Replacements in an antibody Fv against a DUF3906 domain-containing protein

A lone phenylalanine, set in a helix among charged neighbors, was the only aromatic residue in an otherwise largely polar site on this DUF3906 domain-containing protein. The binder was an antibody Fv, numbered sequentially along each chain. All structures and binding effects here were computed, and none was measured.

Target sequence: MNLYRFEVTLKGNEVIHVVIAAENDEDAFRLVDVEIEKHFLKLPEIQDISLYEKKKIRKGNGFVLSRLETA

Starting heavy and light chains: VH: EVQLQQSGTVLARPGTSVKMSCKASGYTFTDYNIHWVKQRPGQGLEWIGSINTKNGEANYKQKFKGKAKLTAVTSASTAYMEVNSLTNEDSAVYYCTRLGYNSKLDYWGQGTLVTVSA VL: DIQMTQTTSSLSASLGDRVTIGCRASQDIWRQVNWYQQKPDGAVRLLIYYASSLGSGVPSRFSGSGSGTHFSLTISNLEQEDIGTYFCHQQFTKPRTFGSGTKLEIK

Predicted structure:
């Protein structure tokens, strides 16, 4: 069981981050779509899904979610 | 029709900089990221980085951090790449391309040839 | 960084042939692979996305397959216009990486 963090680019170049718990990469990518469908009243179009981090689910593991400008 | 029109061929000397352009037309420029790709003579394609044309955030492959600078001017629907401290290793064709739906690089510019020679 | 390996650098085939171009990823990337064609004049276009989905306006003689670490592009019934170089490209994670390319020539 792993914790996945995705960067998702939506229609209009909007960027969100989606965190998924899944057994494998295939399920994790599929579940991104599922979570987005649950979250939005109108289903947004997805331009891109990019995996940022993958960690095993265990005590002490987590992600820092921050918005940083890069050059 | 979606088009990405790139600036013309550059002949440059070592140690100088070049700034090339990628003008978009036929779509809303701020709705799609622009990616940049390098191809040395006789070689394959190498991803340089991308720029979010809405918020101006750029991402770079590690080897290009500090070497390439990606910018976008929304009022001109134009993305730019500047490559500094030119060496022979920078002689290449540089492509801009649009990231479309389903993670597709769906439209490509014609390429800008940069030749660095003493 | 994920390395994409195309071990075959060039192929030569006859009109009407069926060819298969391979690509291997240095780690499991599920099916997050696209295929691109570069024509001899340098023009690049998308052929296949998500390992097997056909790009818009791409002839059905192009097909893609594979998942995990091994991927293939198949061109059936080769035509003269299919001359060019074919690249696989991973979109699993950043930095996005291309394979080294496979050049296709028609006898």
């Amino acid at each position: 069981m792993n914790l996945y963090r995705f960067e998702v680019t939506l229609k209009g170049n909007e960027v969100i981050h989606v965190v998924i718990a899944a057994e494998n990469d295939e399920d994790a990518f599929r579940l991104v779509d599922v979570e987005i469908e649950k979250h939005f009243l109108k289903l947004p179009e997805i331009q891109d899904i990019s995996l940022y981090e993958k960690k095993k689910i265990r005590k002490g593991n987590g992600f820092v979610l921050s918005r940083l400008e890069t050059a | 029709e979606v088009q990405l029109q790139q600036s013309g061929t550059v002949l440059a000397r070592p140690g100088t900089s070049v700034k090339m352009s990628c003008k978009a037309s036929g779509y809303t420029f701020t709705d799609y990221n622009i990616h940049w790709v390098k191809q040395r003579p006789g070689q394959g394609l190498e991803w340089i980085g991308s720029i979010n044309t809405k918020n101006g955030e750029a991402n770079y492959k590690q080897k290009f951090k500090g070497k390439a600078k990606l910018t976008a001017v929304t009022s001109a629907s134009t993305a730019y790449m500047e490559v500094n401290s030119l060496t022979n290793e920078d002689s290449a064709v540089y492509y801009c391309t649009r990231l479309g739906y389903n993670s597709k690089l769906d439209y490509w510019g014609q390429g800008t040839l940069v030749t660095v020679s003493a | 960084d994920i390395q994409m390996t195309q071990t075959t650098s060039s192929l030569s085939a006859s009109l009407g042939d069926r060819v298969t171009i391979g690509c291997r990823a240095s780690q499991d990337i599920w099916r997050q692979v696209n295929w691109y064609q570069q024509k001899p004049d340098g023009a690049v276009r998308l052929l296949i996305y998500y390992a097997s989905s056909l790009g818009s306006g791409v002839p059905s003689r192009f097909s893609g397959s594979g998942s995990g670490t091994h991927f293939s592009l198949t061109i059936s019934n080769l035509e003269q216009e299919d001359i060019g170089t074919y690249f696989c490209h991973q979109q699993f994670t950043k930095p996005r990486t291309f394979g080294s390319g496979t050049k296709l020539e028609i006898k």

The starting Fv could not be placed on the target with confidence. Each design made one replacement in the parent, meaning the best design up to that point.

Introducing heavy-chain asparagine 33 to arginine greatly raised the predicted affinity. The Fv now had a defined pose, with Arg33 in CDR-H1 lying against the target's Asn13 and Ala71, hydrogen bonding to the Asn13 backbone and forming a salt bridge with Glu69. Arginine's reach and positive charge probably let it tie these separate stretches of the target together. This design became the parent.

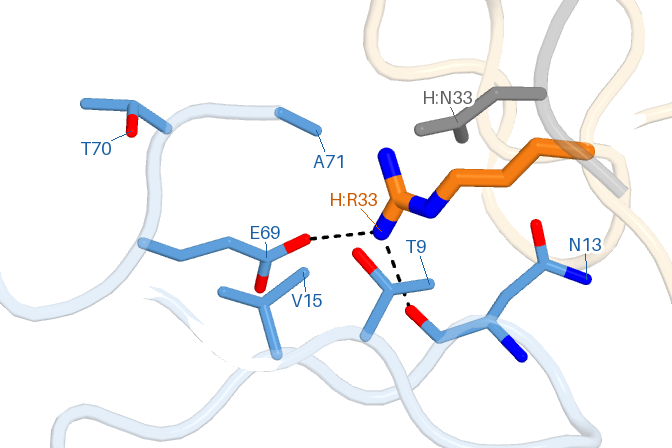
Heavy-chain asparagine 33 (gray) to arginine (orange), with target Asn13, Glu69 and Ala71 in blue. Each close-up shows one of several predicted models, with close polar atoms joined by dashes; a bond that most other predictions lack is treated as absent in the text.

As a variant of that parent, heavy-chain asparagine 59 to phenylalanine was a much weaker predicted binder and was dropped. Asn59, in CDR-H2, had rested on the target's Thr70 and hydrogen bonded to its backbone, whereas the ring only grazed Leu68 through Thr70. New polar contacts appeared elsewhere, but heavy-chain Asp31 lost its hold on target Lys11 and Gly12, suggesting an unfavorable shift of the interface.

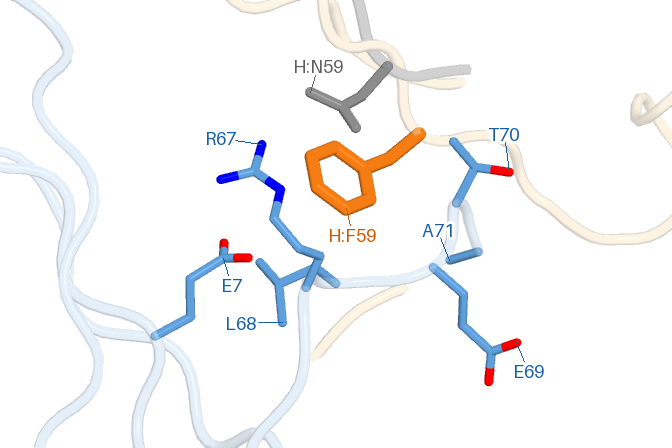
Heavy-chain asparagine 59 to phenylalanine, near target Leu68, Glu69 and Thr70.

For predicted binding, heavy-chain aspartate 31 to glutamate was detrimental, so Asp31 stayed. Both CDR-H1 residues packed against the target's Lys11, formed a salt bridge with it and used their backbone to hydrogen bond with Gly12 and Gln47. The contacts did not explain the loss.

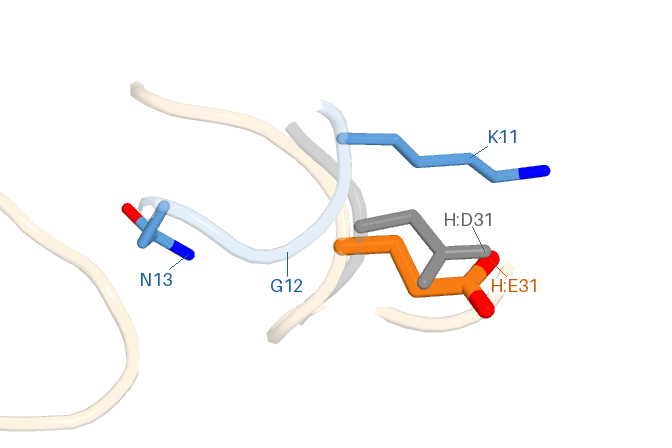
Heavy-chain aspartate 31 to glutamate, beside target Lys11 and Gly12.

Introducing heavy-chain leucine 99 to phenylalanine sharply lowered the modelled affinity, and the parent was kept. Leu99, in CDR-H3, had only brushed the target's Thr9, Gln47 and Asp48, yet with phenylalanine there was no longer a reliable pose. The larger, rigid ring may not have fitted the space available.

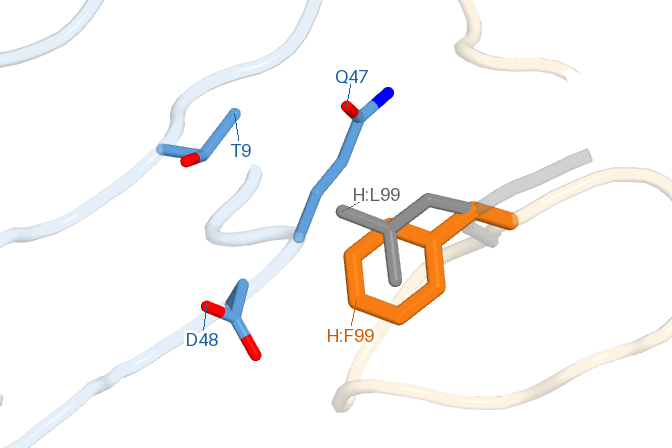
Heavy-chain leucine 99 to phenylalanine, with target Thr9, Gln47 and Asp48.

The design carrying heavy-chain tyrosine 101 to tryptophan was a weaker predicted binder and was set aside. Tyr101, also in CDR-H3, had packed against the target's Glu45 and Ile46, but tryptophan merely skimmed them and Gln47. The salt bridge from heavy-chain Asp31 to target Lys11 also disappeared. Extra bulk apparently sat poorly against this target loop.

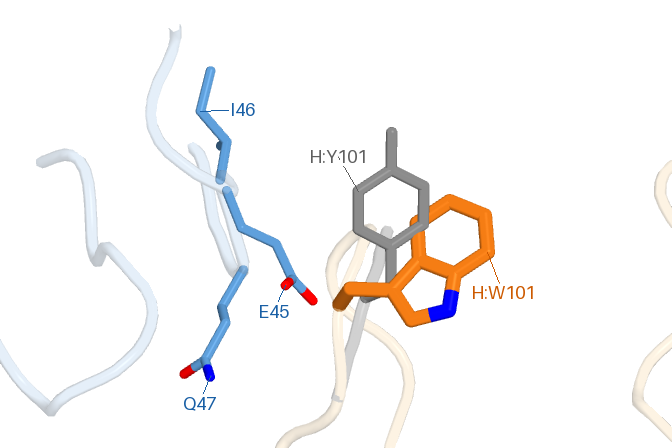
Heavy-chain tyrosine 101 to tryptophan, near target Glu45, Ile46 and Gln47.

Light-chain tryptophan 30 to tyrosine was predicted to be very detrimental to binding, so tryptophan was retained. In CDR-L1, Trp30 had covered Glu26, Phe29 and Arg30 on the target helix. Tyrosine lay against Asp25 and Glu26 instead, and heavy-chain contacts with target Lys11 and Asn13 suffered too. The broad indole was probably better suited to spanning the phenylalanine ring and the long arginine side chain.

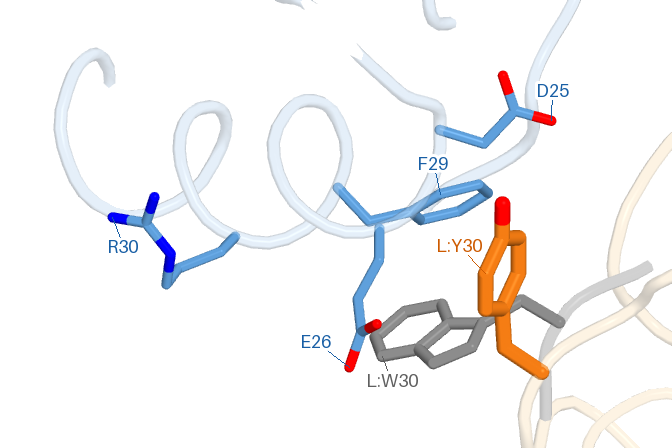
Light-chain tryptophan 30 to tyrosine, with target Asp25, Glu26, Phe29 and Arg30.

Introducing heavy-chain tyrosine 101 to alanine raised the predicted affinity. Alanine still touched the target's Glu45 but no longer Ile46, and neighboring heavy-chain Asn102 moved its backbone hydrogen bond from target Gln47 to Ile46. The gain came despite loss of the salt bridge between heavy-chain Asp31 and target Lys11. Taken with the tryptophan result, this suggested that a small side chain let CDR-H3 settle better against the target backbone. The new parent carried Arg33 and Ala101.

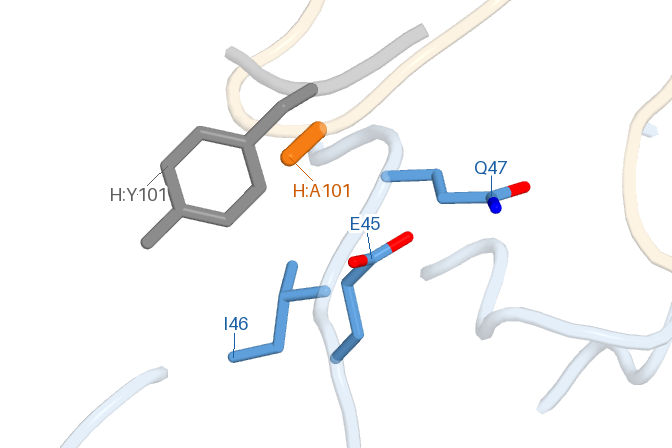
Heavy-chain tyrosine 101 to alanine, beside target Glu45, Ile46 and Gln47.

As a variant of this parent, heavy-chain aspartate 31 to glutamate was predicted to bind about equally well and was not adopted. The longer side chain restored the salt bridge to the target's Lys11 and kept the backbone bonds to Gly12 and Gln47. That ion pair seemed to be worth little, perhaps because water competed for the charges.

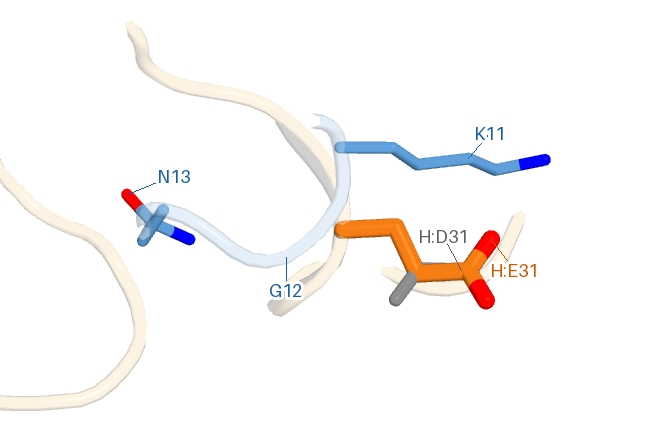
Heavy-chain aspartate 31 to glutamate in the Ala101 parent, with target Lys11 and Gly12.

For modelled binding, heavy-chain leucine 99 to alanine was strongly detrimental, and Leu99 remained. Light contact with the target's Gln47 and Asp48 shrank to Gln47 alone, while heavy-chain Arg33 and Lys54 lost contacts with target Asn13. Since both a larger and a smaller residue did badly, leucine probably filled a space that kept the neighboring loops in position.

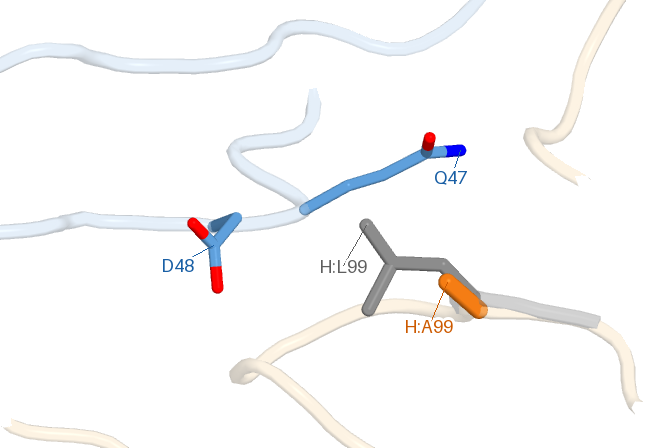
Heavy-chain leucine 99 to alanine, near target Gln47 and Asp48.

Introducing light-chain lysine 94 to methionine greatly lowered the expected affinity, leaving the parent unchanged. Lys94, in CDR-L3, had formed a salt bridge with the target's Glu7 and packed against Ser50. Methionine, similar in length but uncharged, lay against Tyr52 instead, and heavy-chain Arg33 lost contacts with target Asn13 and Ala71. The positive charge likely helped hold the wider interface in place.

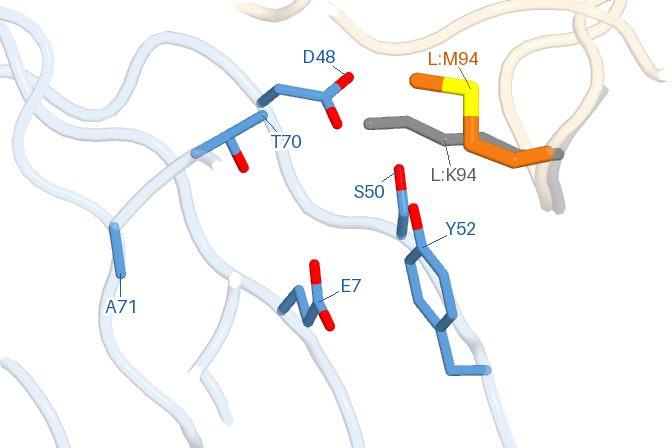
Light-chain lysine 94 to methionine, with target Glu7, Ser50 and Tyr52.

The heavy-chain lysine 54 to glutamine design was about as effective as the parent in the predictions and was not carried forward. Either CDR-H2 side chain hydrogen bonded to the backbone of the target's Gly12 and rested on Asn13. A long hydrogen bond donor appeared to suffice, with or without a charge.

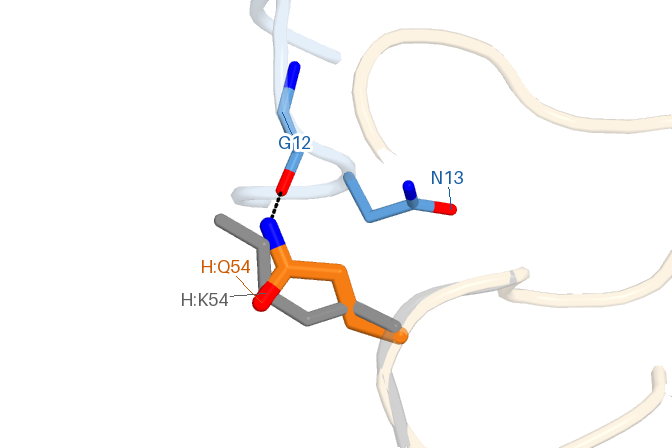
Heavy-chain lysine 54 to glutamine, beside target Gly12 and Asn13.

For predicted binding, heavy-chain threonine 53 to serine was neutral, and threonine stayed. Serine kept both the backbone and side-chain hydrogen bonds from this CDR-H2 position to the target's Asn13. The hydroxyl was common to both residues, and threonine's methyl group seemed dispensable.

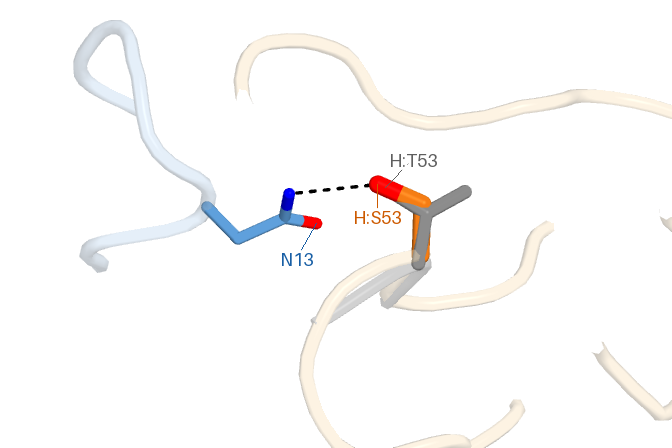
Heavy-chain threonine 53 to serine, next to target Asn13.

Introducing heavy-chain asparagine 59 to phenylalanine into the Ala101 parent raised its predicted affinity. Here Asn59 had hydrogen bonded to the backbone of the target's Ala71, and the ring replaced that bond with packing against Glu69 and Ala71. Heavy-chain Arg33 gained a hydrogen bond to target Asn13 and regained its salt bridge with Glu69, while heavy-chain framework Trp47 came to rest on Ala71.

The same replacement had been very harmful alongside Tyr101. Position 101 was the only sequence difference, so alanine there probably allowed a pose in which the ring could seat against the target's C-terminal tail. The parent now carried Arg33, Phe59 and Ala101.

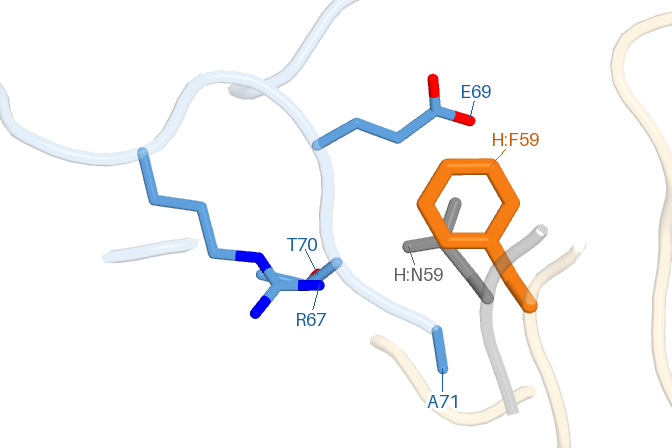
Heavy-chain asparagine 59 to phenylalanine in the Ala101 parent, with target Glu69, Thr70 and Ala71.

As a variant of that parent, light-chain lysine 94 to threonine was a far weaker predicted binder and was discarded. Lys94 had paired with the target's Glu7, hydrogen bonded with Ser50 and the Thr70 backbone, and packed against Ala71. Short, neutral threonine made only glancing contact with Ser50 and Tyr52. As with methionine, heavy-chain Arg33 lost its grip on target Asn13, again pointing to a need for a long, positive side chain.

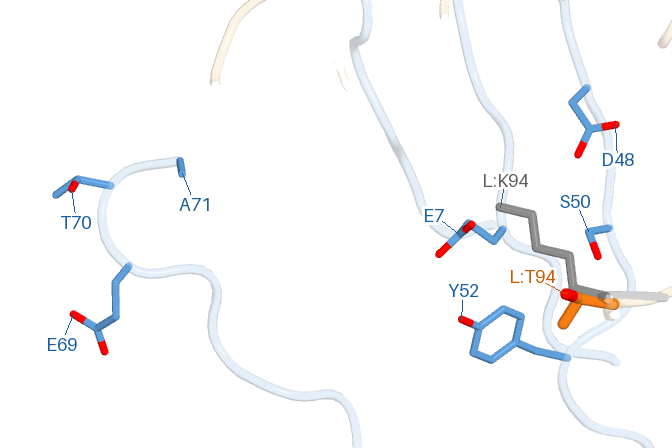
Light-chain lysine 94 to threonine, near target Glu7, Ser50, Tyr52 and Thr70.

Light-chain threonine 93 to proline was highly detrimental to computed binding, so Thr93 was kept. Threonine had packed against the target's Leu51, while proline made no lasting contact. Adjacent light-chain Phe92 lost its backbone hydrogen bond to Leu51, and light-chain Trp30 came away from target Arg30. Proline's constrained backbone probably bent CDR-L3 out of register with the target strand.

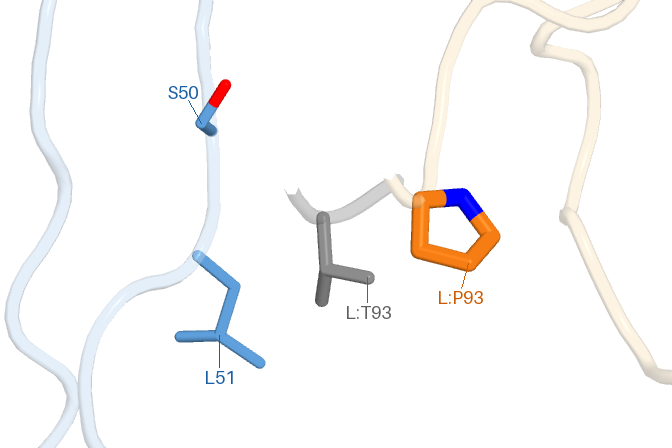
Light-chain threonine 93 to proline, with target Ser50 and Leu51.

Introducing heavy-chain serine 103 to threonine left the predicted affinity about level, and serine was retained. The backbone bond from this CDR-H3 position to the target's Gln47 survived, but the hydrogen bond to Asp48 was lost, as was one from light-chain Arg96 to target Ser50. New packing of heavy-chain Leu99 against Gln47 may have compensated.

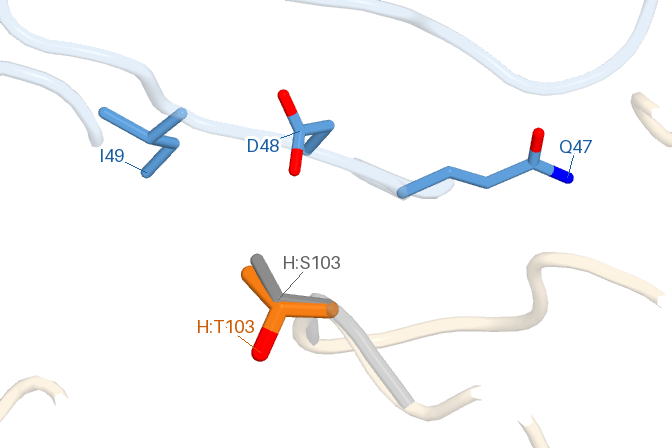
Heavy-chain serine 103 to threonine, beside target Gln47 and Asp48.

The design with light-chain glutamine 32 to tryptophan was a weaker binder in the predictions and went no further. Both CDR-L1 residues packed against the target's Phe29, but with the new indole present, light-chain Trp30 lost Phe29 and Arg30, and light-chain Thr93 lost target Leu51. A second tryptophan probably crowded out the first.

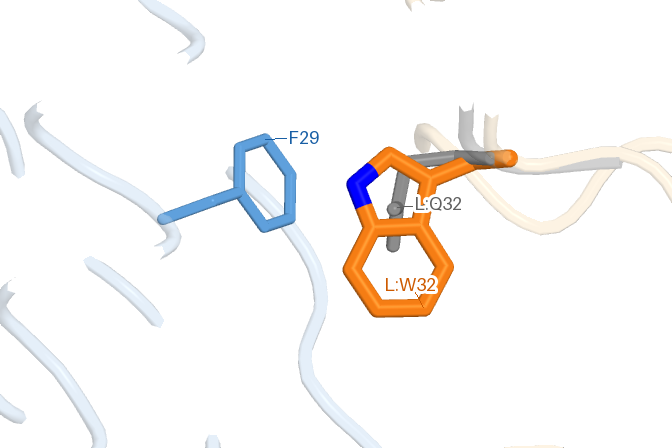
Light-chain glutamine 32 to tryptophan, next to target Phe29.

For predicted binding, heavy-chain glycine 100 to alanine was neutral, and the parent stood. Either CDR-H3 residue only brushed the target's Gln47. Heavy-chain Tyr32 lost its packing on target Lys11 and light-chain Arg96 its bond to target Ser50, at no evident cost.

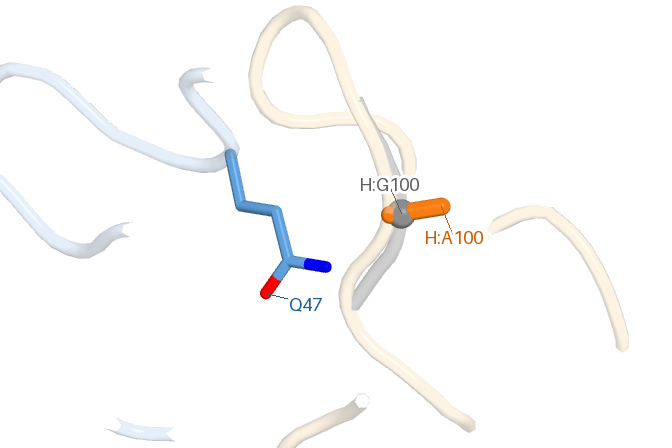
Heavy-chain glycine 100 to alanine, near target Gln47.

The best design overall therefore carried three heavy-chain replacements: asparagine 33 to arginine, asparagine 59 to phenylalanine and tyrosine 101 to alanine. It had a confidently modelled interface and was predicted to bind far better than the starting Fv.

Its sequence: VH: EVQLQQSGTVLARPGTSVKMSCKASGYTFTDYRIHWVKQRPGQGLEWIGSINTKNGEAFYKQKFKGKAKLTAVTSASTAYMEVNSLTNEDSAVYYCTRLGANSKLDYWGQGTLVTVSA VL: DIQMTQTTSSLSASLGDRVTIGCRASQDIWRQVNWYQQKPDGAVRLLIYYASSLGSGVPSRFSGSGSGTHFSLTISNLEQEDIGTYFCHQQFTKPRTFGSGTKLEIK

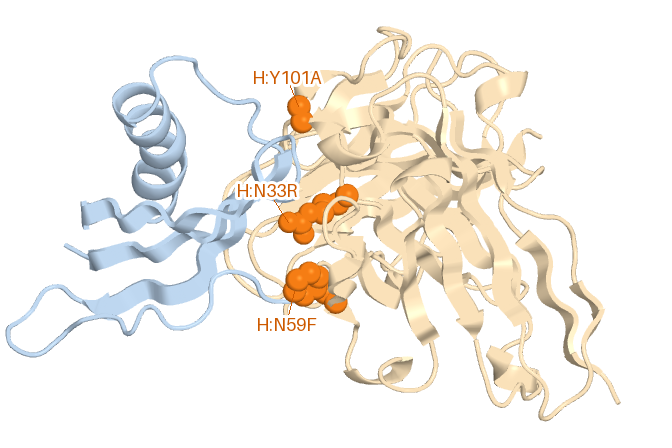
The whole final complex, with the target pale blue, the binder pale orange and the replaced side chains as orange spheres.

For this target, the predictions favored two long, positive side chains: heavy-chain Arg33 reaching the target's Asn13 and Glu69, and light-chain Lys94 reaching Glu7. They favored a broad aromatic at light-chain 30 over the helix bearing Phe29, and a ring at heavy-chain 59 against the target's tail, though only once heavy-chain 101 was small. Heavy-chain 99 did best with a mid-sized aliphatic residue. Backbone hydrogen bonds ran from heavy-chain Asn102 and Ser103 to target Ile46 and Gln47, and from light-chain Phe92 to target Leu51.

Conservative replacements were tolerated at heavy-chain 53, 54, 100 and 103, but brought no gain, and neither did restoring the salt bridge to target Lys11. The predictions disfavored removing the charge at light-chain 94, resizing heavy-chain Leu99, shrinking light-chain Trp30, placing proline at light-chain 93, and adding bulk at heavy-chain 101 or light-chain 32.